The target is a putative PTS system enzyme IIA component (enzyme I) from Gammaproteobacteria.

Target sequence: MNKSLITKETILLDFEADSKADAVHRICAHLFLLKKTQDPSGLYRDIIAREEVVSTFAGTHTAIPHTISDYVDEPVLVFARLKDDDFTWNGNDEDVRFIFLLSAPKKDDLKKLRQSQSYVFSSIAQLLGQPKVLDLWLTTEDKQVVLDSLLQAIETNRTITI

Starting nanobody, numbered sequentially along the chain: QVQLVETGGGLVQPGGSLRLSCTASGFNFGFYSLNWVRQAPGKGLEWLSGINGGFNNTYYADSVKGRFTISRDNAKNTLYLQMNSLQPDDTAVYFCARSGIFYFEEDLDYWGQGTQVTVSS

This is the structural model for those sequences.
Amino acid sequence: MNKSLITKETILLDFEADSKADAVHRICAHLFLLKKTQDPSGLYRDIIAREEVVSTFAGTHTAIPHTISDYVDEPVLVFARLKDDDFTWNGNDEDVRFIFLLSAPKKDDLKKLRQSQSYVFSSIAQLLGQPKVLDLWLTTEDKQVVLDSLLQAIETNRTITI
Amino acid sequence: QVQLVETGGGLVQPGGSLRLSCTASGFNFGFYSLNWVRQAPGKGLEWLSGINGGFNNTYYADSVKGRFTISRDNAKNTLYLQMNSLQPDDTAVYFCARSGIFYFEEDLDYWGQGTQVTVSS
């Protein structure tokens, strides 16, 4: 990657949203303010279109909305911790406390692009399996703590996946 | 490389049960989704079920929901399909196939050789 996939600017620790659609919309607007997308409405539509194929609720209080989109020039990952504990993704019993939104630009080789996303998703899955990490994500007020946990896992899995 | 090998097919009576296995090698099992697809005689491919690599979320086609159960054992690098209440129209070659971790029936890149399931009196 030419630039960092995730930074403190894309880590949101007091995130508020009323619904899945509202959450995705607000994160896309945030990415526009950070100049990560030139068309936040287009990015929103691409993410919702992907979500409608198969929901990205991942269990363990987590959703992972994602897309391959013309409306980002570089891969970007957002971590958002919901401020409230009653937010749900699909109206199921489990609240969602963490949203990982991933967008990557289209490339000629979709198979290779999807493989490059796999290590990001696998890193999130491994971290979600660690109760100490979940407690840390729920309670920290330091974005660097979240960033370090994600970057360490992602780099390790990038090496293994290849 | 990437290899997927199905086993457990055979002849079973209507109403019976069968468990298929798919042993995977050559890739990190938790970085991809694994899928079951079947092809009945003279028919096209039908996607049946998928399971995420690291998240254990499971997905089913309406035609098998409630009768078939997908699962995996990471220690053995093995994917399973438990098939209950089998009927003659479940007769097919059953394949396991790999996809991206949140990509399923339209993104299958590596396939096994298949195992025959025949449901007949």

No experiment stands behind the structures or binding outcomes here; all are computed predictions.

I need a binder at least as good as the starting design. Does F55V+Y103N clear that bar? No, it is predicted to fall short. The binder's Phe55, in CDR2, rests against target Ala58, Ile64, Phe121, Ile124 and Ala125, while Tyr103, in CDR3, lies against target Arg114 and hydrogen-bonds to Gln117. The variant has no reliable pose. Smaller side chains probably fill these sites poorly, though neither mutation can be blamed alone.

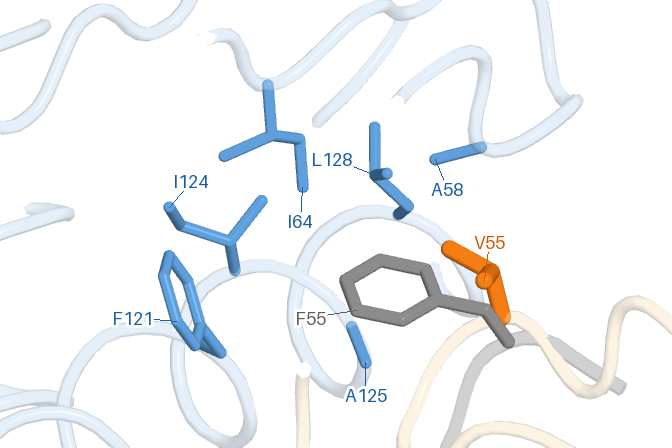
F55V beside target Ala58, Ile64, Phe121 and Ala125, with the old side chain gray, the new one orange and target residues blue. Throughout, dashed lines are the polar contacts of just the one model drawn; some don't hold up in repeat predictions, and the text doesn't count them.

What is your best estimate: does Y32H+R98L strengthen, weaken or preserve binding? It weakens it, by this estimate. Tyr32 in CDR1 only grazes target Gln115, Ser118 and Thr161, and Arg98 in CDR3 just reaches Gln115. Such light contacts do not explain the loss, and the variant cannot be placed with confidence.

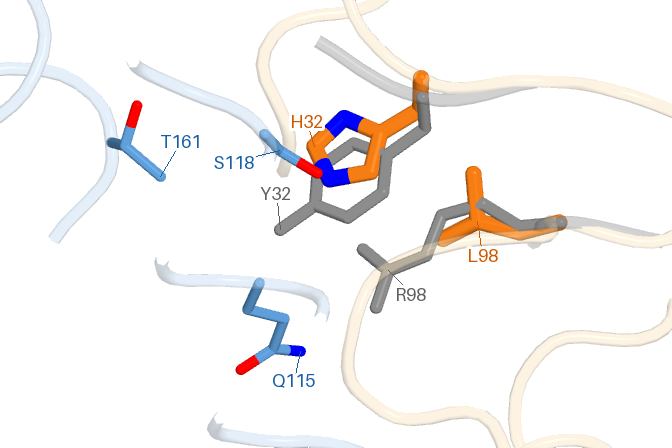
Y32H+R98L near target Gln115, Ser118 and Thr161.

If G30Q+F31W+F102Y is made, would you expect a stronger or weaker binder? Weaker, in the prediction. In CDR1, the backbones of Gly30 and Phe31 hydrogen-bond to target Ser122 and Ser118, respectively. Phe102 in CDR3 nestles against target Ile64, His66 and Phe121, its backbone bonded to Arg50. Every mutation adds bulk, so crowding is plausible, but the new pose is too uncertain to tell.

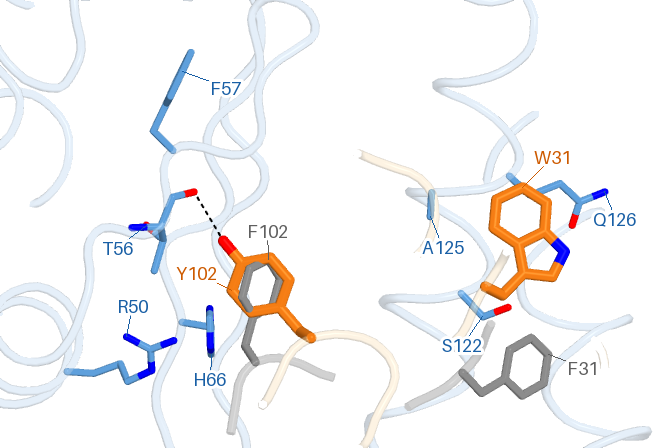
F31W+F102Y with target Arg50, Thr56, His66, Ser122 and Ala125.

Does F55Y+G100Y at least match the starting design? Yes, and it is predicted to surpass it. The binder's Tyr55 keeps most of the old hydrophobic contacts and adds a hydrogen bond to the backbone of target Phe121. In CDR3, where Gly100 only skims target Ser118, Tyr100 lies against Lys111, Arg114 and Gln115, whose long side chains offer a ring plenty of surface. Binder Ile101 also gains contact with target Ser122, and binder Phe102 with target Thr56. Either mutation could drive the gain, and both carry forward.

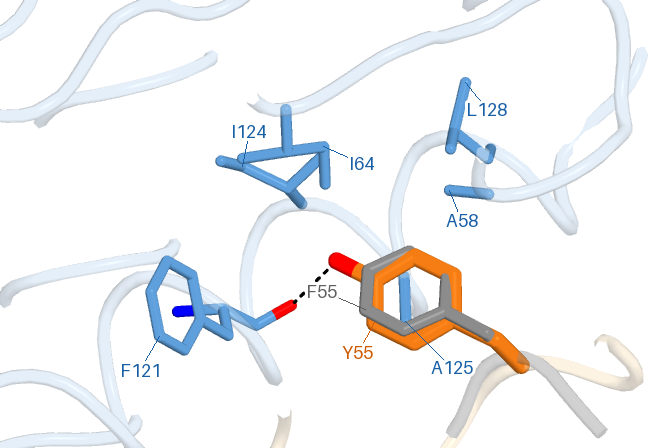
F55Y among target Ala58, Ile64, Phe121 and Ala125.

Would you estimate that F31V+G54I+Y100G strengthens, weakens or preserves binding? It weakens it greatly, by this estimate, relative to the best design so far. The binder gives up the Phe31 ring that meets target Ser122 and Asn157, along with the Tyr100 ring, and adds bulk at Gly54 in CDR2, near target Ala125. No dependable pose emerges; lost aromatic surface is a likely cause.

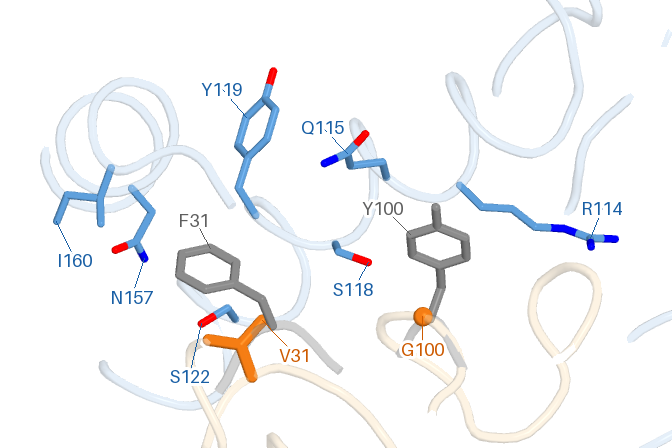
F31V+Y100G with target Arg114, Gln115, Ser118, Ser122 and Asn157.

With Y100E+F104L, would you call the binder stronger or weaker? Much weaker, as computed, with no settled pose. Glutamate at binder position 100 might seem to suit target Lys111 and Arg114, but it lacks tyrosine's broad face. Phe104 in CDR3 only brushes target Val54, which makes Y100E the likelier culprit, although this pair cannot prove it.

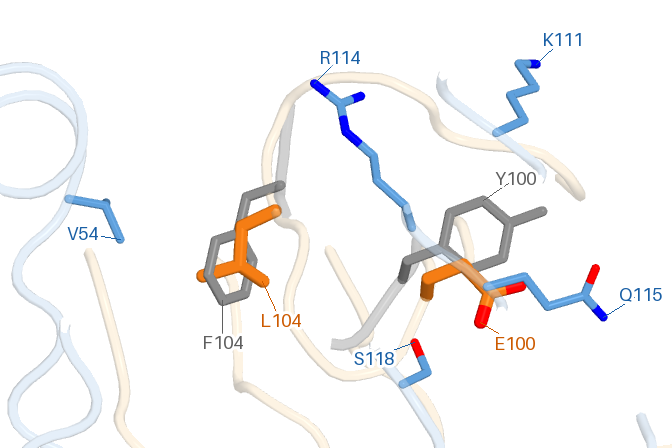
Y100E+F104L with target Val54, Lys111, Arg114 and Gln115.

I need to match the best design so far. Does Y100F+I101P+E105P manage it? No, it is predicted to fall far short. Within CDR3, Tyr100 loses its hydroxyl, and prolines replace Ile101, which touches target Ser118, Phe121 and Ser122, and Glu105, which has no lasting partner. Proline restricts the backbone and removes its amide hydrogen, so a distorted loop may explain why the variant finds no clear pose.

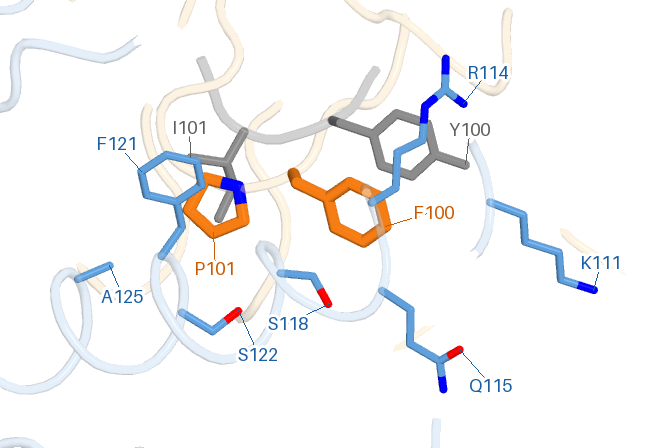
Y100F+I101P beside target Lys111, Arg114, Ser118 and Phe121.

By your estimate, does G54I+Y59M+I101Y strengthen, weaken or preserve binding? It is expected to weaken it. In CDR2, Gly54 gains a branched side chain near target Ala125, and Tyr59 loses the ring that leans on target Val54. Binder Ile101 grows larger beside target Ser118, Phe121 and Ser122. Without a trustworthy pose, these effects cannot be separated.

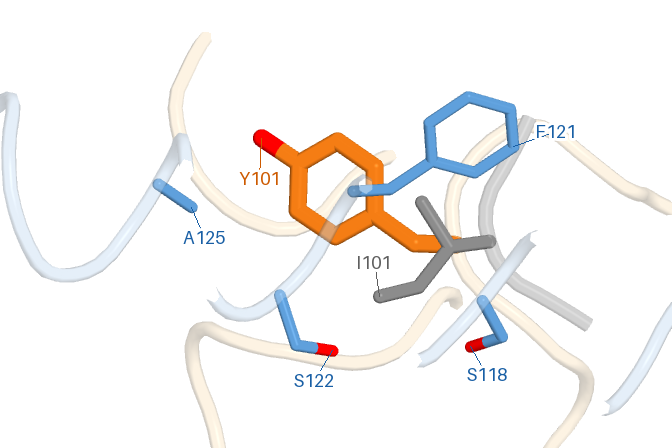
I101Y beside target Ser118, Phe121, Ser122 and Ala125.

If I101W is made alone, is the result a stronger or weaker binder? Much weaker, in the prediction. The binder's Ile101 fits against the target helix at Ser118, Phe121 and Ser122, whereas the tryptophan variant has no convincing placement. The loss belongs to this mutation, and suggests too little room for a large, rigid ring system.

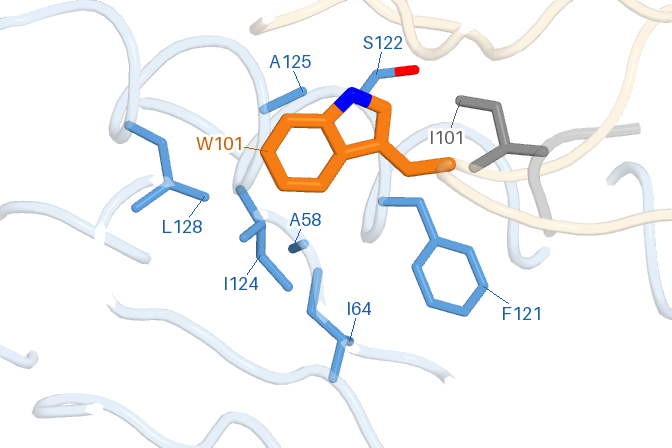
I101W with target Ile64, Phe121, Ser122 and Ala125.

Is N28V+G30Y+N57I at least as good as the best design so far? No, it is predicted to be far worse. In CDR1, Asn28 grazes target Ile162 and the Gly30 backbone bonds to target Ser122. Asn57 in CDR2 touches target Ala58 and hydrogen-bonds to the Phe57 backbone, which an isoleucine side chain cannot do. That loss or the bulk at position 30 could matter, but the pose is unresolved.

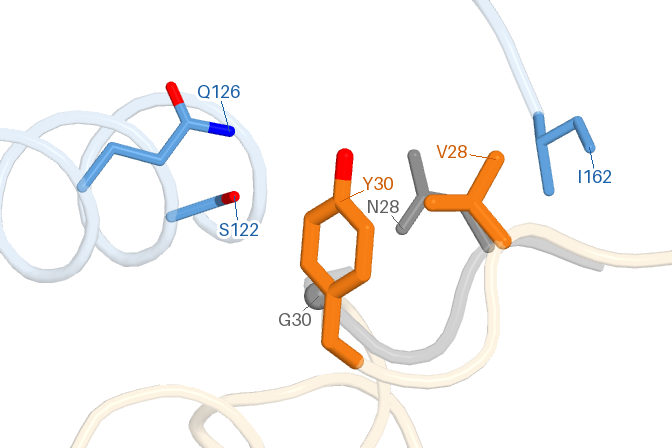
N28V+G30Y near target Ser122, Gln126 and Ile162.

Can you estimate whether Y55R+Y59F strengthens, weakens or preserves binding? It weakens it sharply, by this estimate, and leaves no reliable pose. Binder position 59 retains a ring for target Val54, but position 55 now brings a charge to the nonpolar patch of target Ala58, Ile64, Phe121 and Ala125. That mismatch seems the more probable cause.

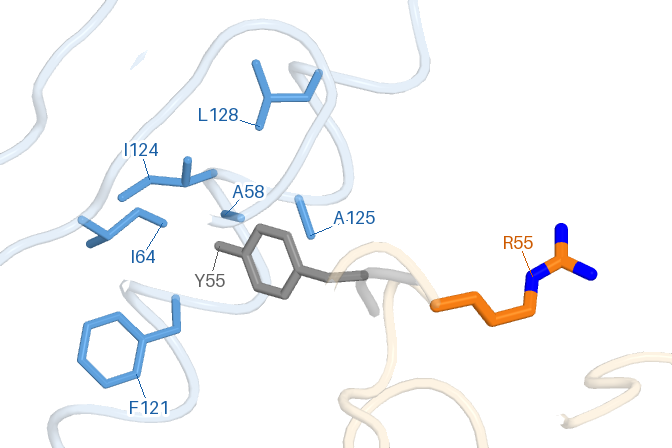
Y55R among target Ala58, Ile64, Phe121 and Ala125.

Would D107E give a stronger or weaker binder? Stronger, as computed. In CDR3, Glu107 keeps the salt bridge that Asp107 makes with target Arg114, though without the same close packing. Binder Tyr103 switches its hydrogen bond from target Gln117 to Arg114, binder Asn28 settles against target Ile162, and binder Gly30 loses its bond to target Ser122. The extra methylene may let the charges pair more comfortably. D107E carries forward.

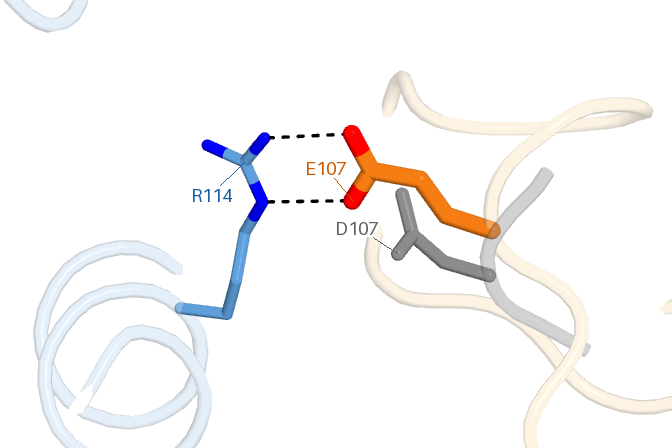
D107E beside target Arg114.

I need to equal the best design so far. Does E105R clear that bar? No, it is predicted to fall short. Neither glutamate nor arginine at this CDR3 position holds on to the target. Elsewhere, binder Tyr103 regains its bond to target Gln117, but in CDR1 Asn28 parts from target Ile162, and Phe31 from target Tyr119 and Ile160. The cost appears indirect.

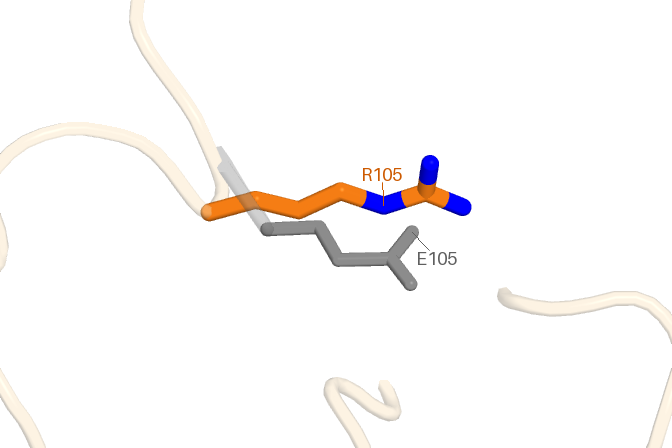
E105R, with no target residue close enough to be drawn.

What is your estimate for I101Q+E105R: is binding strengthened, weakened or preserved? Greatly weakened, by this estimate. Binder Gln101 keeps contact with target Phe121, hydrogen-bonds to Ser122 and uses its backbone to bond to Ser118. Binder Arg105 and Tyr55 bond to the target backbone at Val53 and Ala125, respectively. In CDR1, however, Phe31 leaves target Ile160 and Ile162, and Tyr32 loses a bond to the Ile162 backbone. This exchange of contacts does not explain so large a drop.

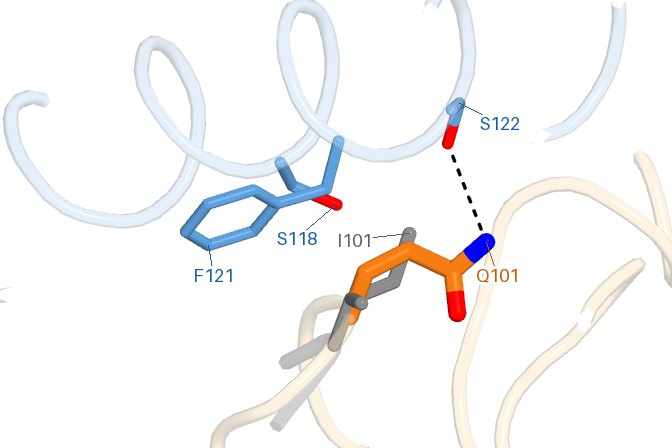
I101Q beside target Ser118, Phe121 and Ser122.

If I101Q+F104L+E105R is made, would you call the result stronger or weaker? Stronger, in the prediction, than the best design so far. Gln101 makes the same bonds as in the previous variant, and the same CDR1 contacts are lost. The only sequence difference is F104L, so it accounts for the reversal in this background. Binder Leu104 still touches target Val54, but binder Arg105 now lies along Val53 and Val54, and framework Trp47 reaches Val54 too. The smaller leucine may let its neighbors close around this patch. All three mutations carry forward.

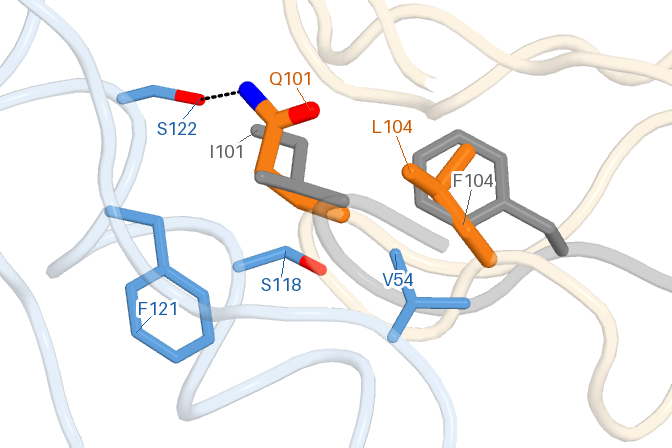
I101Q+F104L with target Val54, Ser118, Phe121 and Ser122.

Does Y103S hold level with the best design so far? No, it is predicted to fall far below it. The binder's Tyr103 sits against target His66 and Arg114 and hydrogen-bonds to Gln117, while the serine variant has no secure pose. Serine keeps a hydroxyl, so the ring's surface and reach are probably what this site requires.

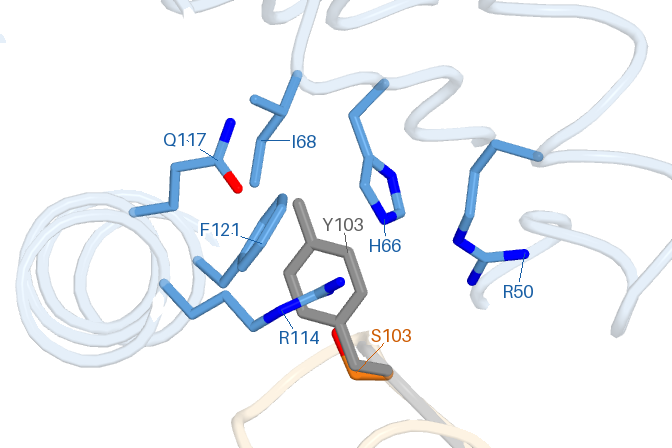
Y103S with target His66, Ile68, Arg114 and Gln117.

Would you estimate that G30N+Y100G strengthens, weakens or preserves binding? It weakens it severely, by this estimate, and the pose becomes uncertain. Binder Gly30 now only skims target Ser122, whereas Tyr100 covers target Lys111, Arg114 and Gln115. Removing that ring is the likelier cause, in line with the other variants that lack it, though it is never removed alone.

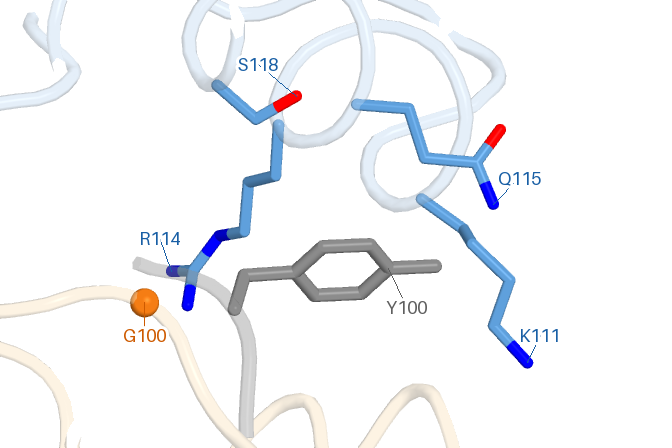
Y100G beside target Lys111, Arg114, Gln115 and Ser118.

With G54D, would you expect a stronger or weaker binder? Weaker, as computed. Glycine and aspartate at this CDR2 position both just brush target Ala125, so the contacts offer no explanation. The loop may need glycine's flexibility, or a charge may sit poorly beside a nonpolar patch.

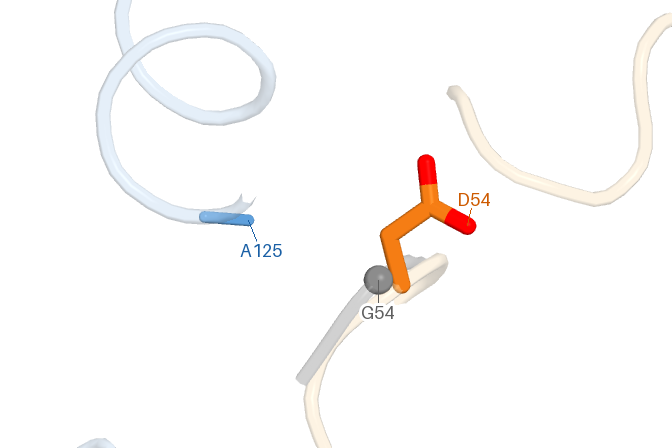
G54D near target Ala125.

The best design overall carries F55Y+G100Y+I101Q+F104L+E105R+D107E. It is predicted to bind far better than the starting nanobody, and its interface is modelled with confidence.

Final sequence: QVQLVETGGGLVQPGGSLRLSCTASGFNFGFYSLNWVRQAPGKGLEWLSGINGGYNNTYYADSVKGRFTISRDNAKNTLYLQMNSLQPDDTAVYFCARSYQFYLREELDYWGQGTQVTVSS

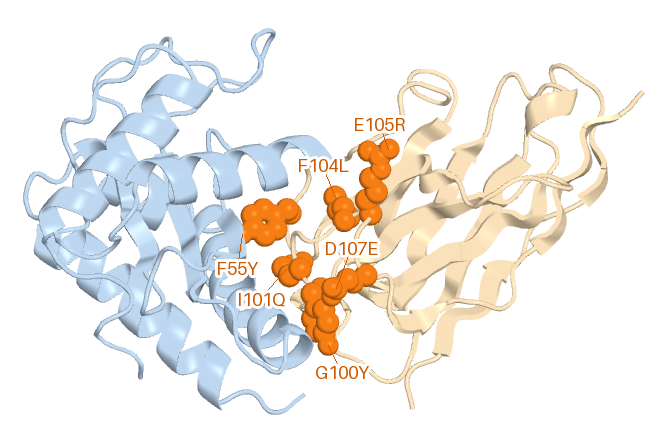
The final complex, with the target pale blue, the binder pale orange and side chains that differ from the start as orange spheres.

Against this target, the predictions favor an aromatic core with well-placed polar groups. Binder Tyr55 fills the nonpolar patch around target Ile64, Phe121 and Ala125 while bonding to the helix backbone. In CDR3, Tyr100 covers target Lys111, Arg114 and Gln115, Phe102 meets target Ile64, His66 and Phe121, and Tyr103 spans target His66, Arg114 and Gln117. Binder Phe31 adds a ring against target Tyr119, Ser122 and Asn157, and binder Asn57 and Tyr59 bond to the backbone of target Phe57.

Around that core, the predictions favor acidic partners for target Arg114, supplied by binder Glu106 and Glu107, with glutamate preferred to aspartate at 107. Binder Gln101 and Arg105 appear in an improved design only alongside Leu104, so they are best kept as a set. The predictions argue against tryptophan at binder position 101, a small side chain at 103 and aspartate at 54. Less directly, they discourage prolines in CDR3, a charge at 55 and removal of the rings at 31, 55 or 100.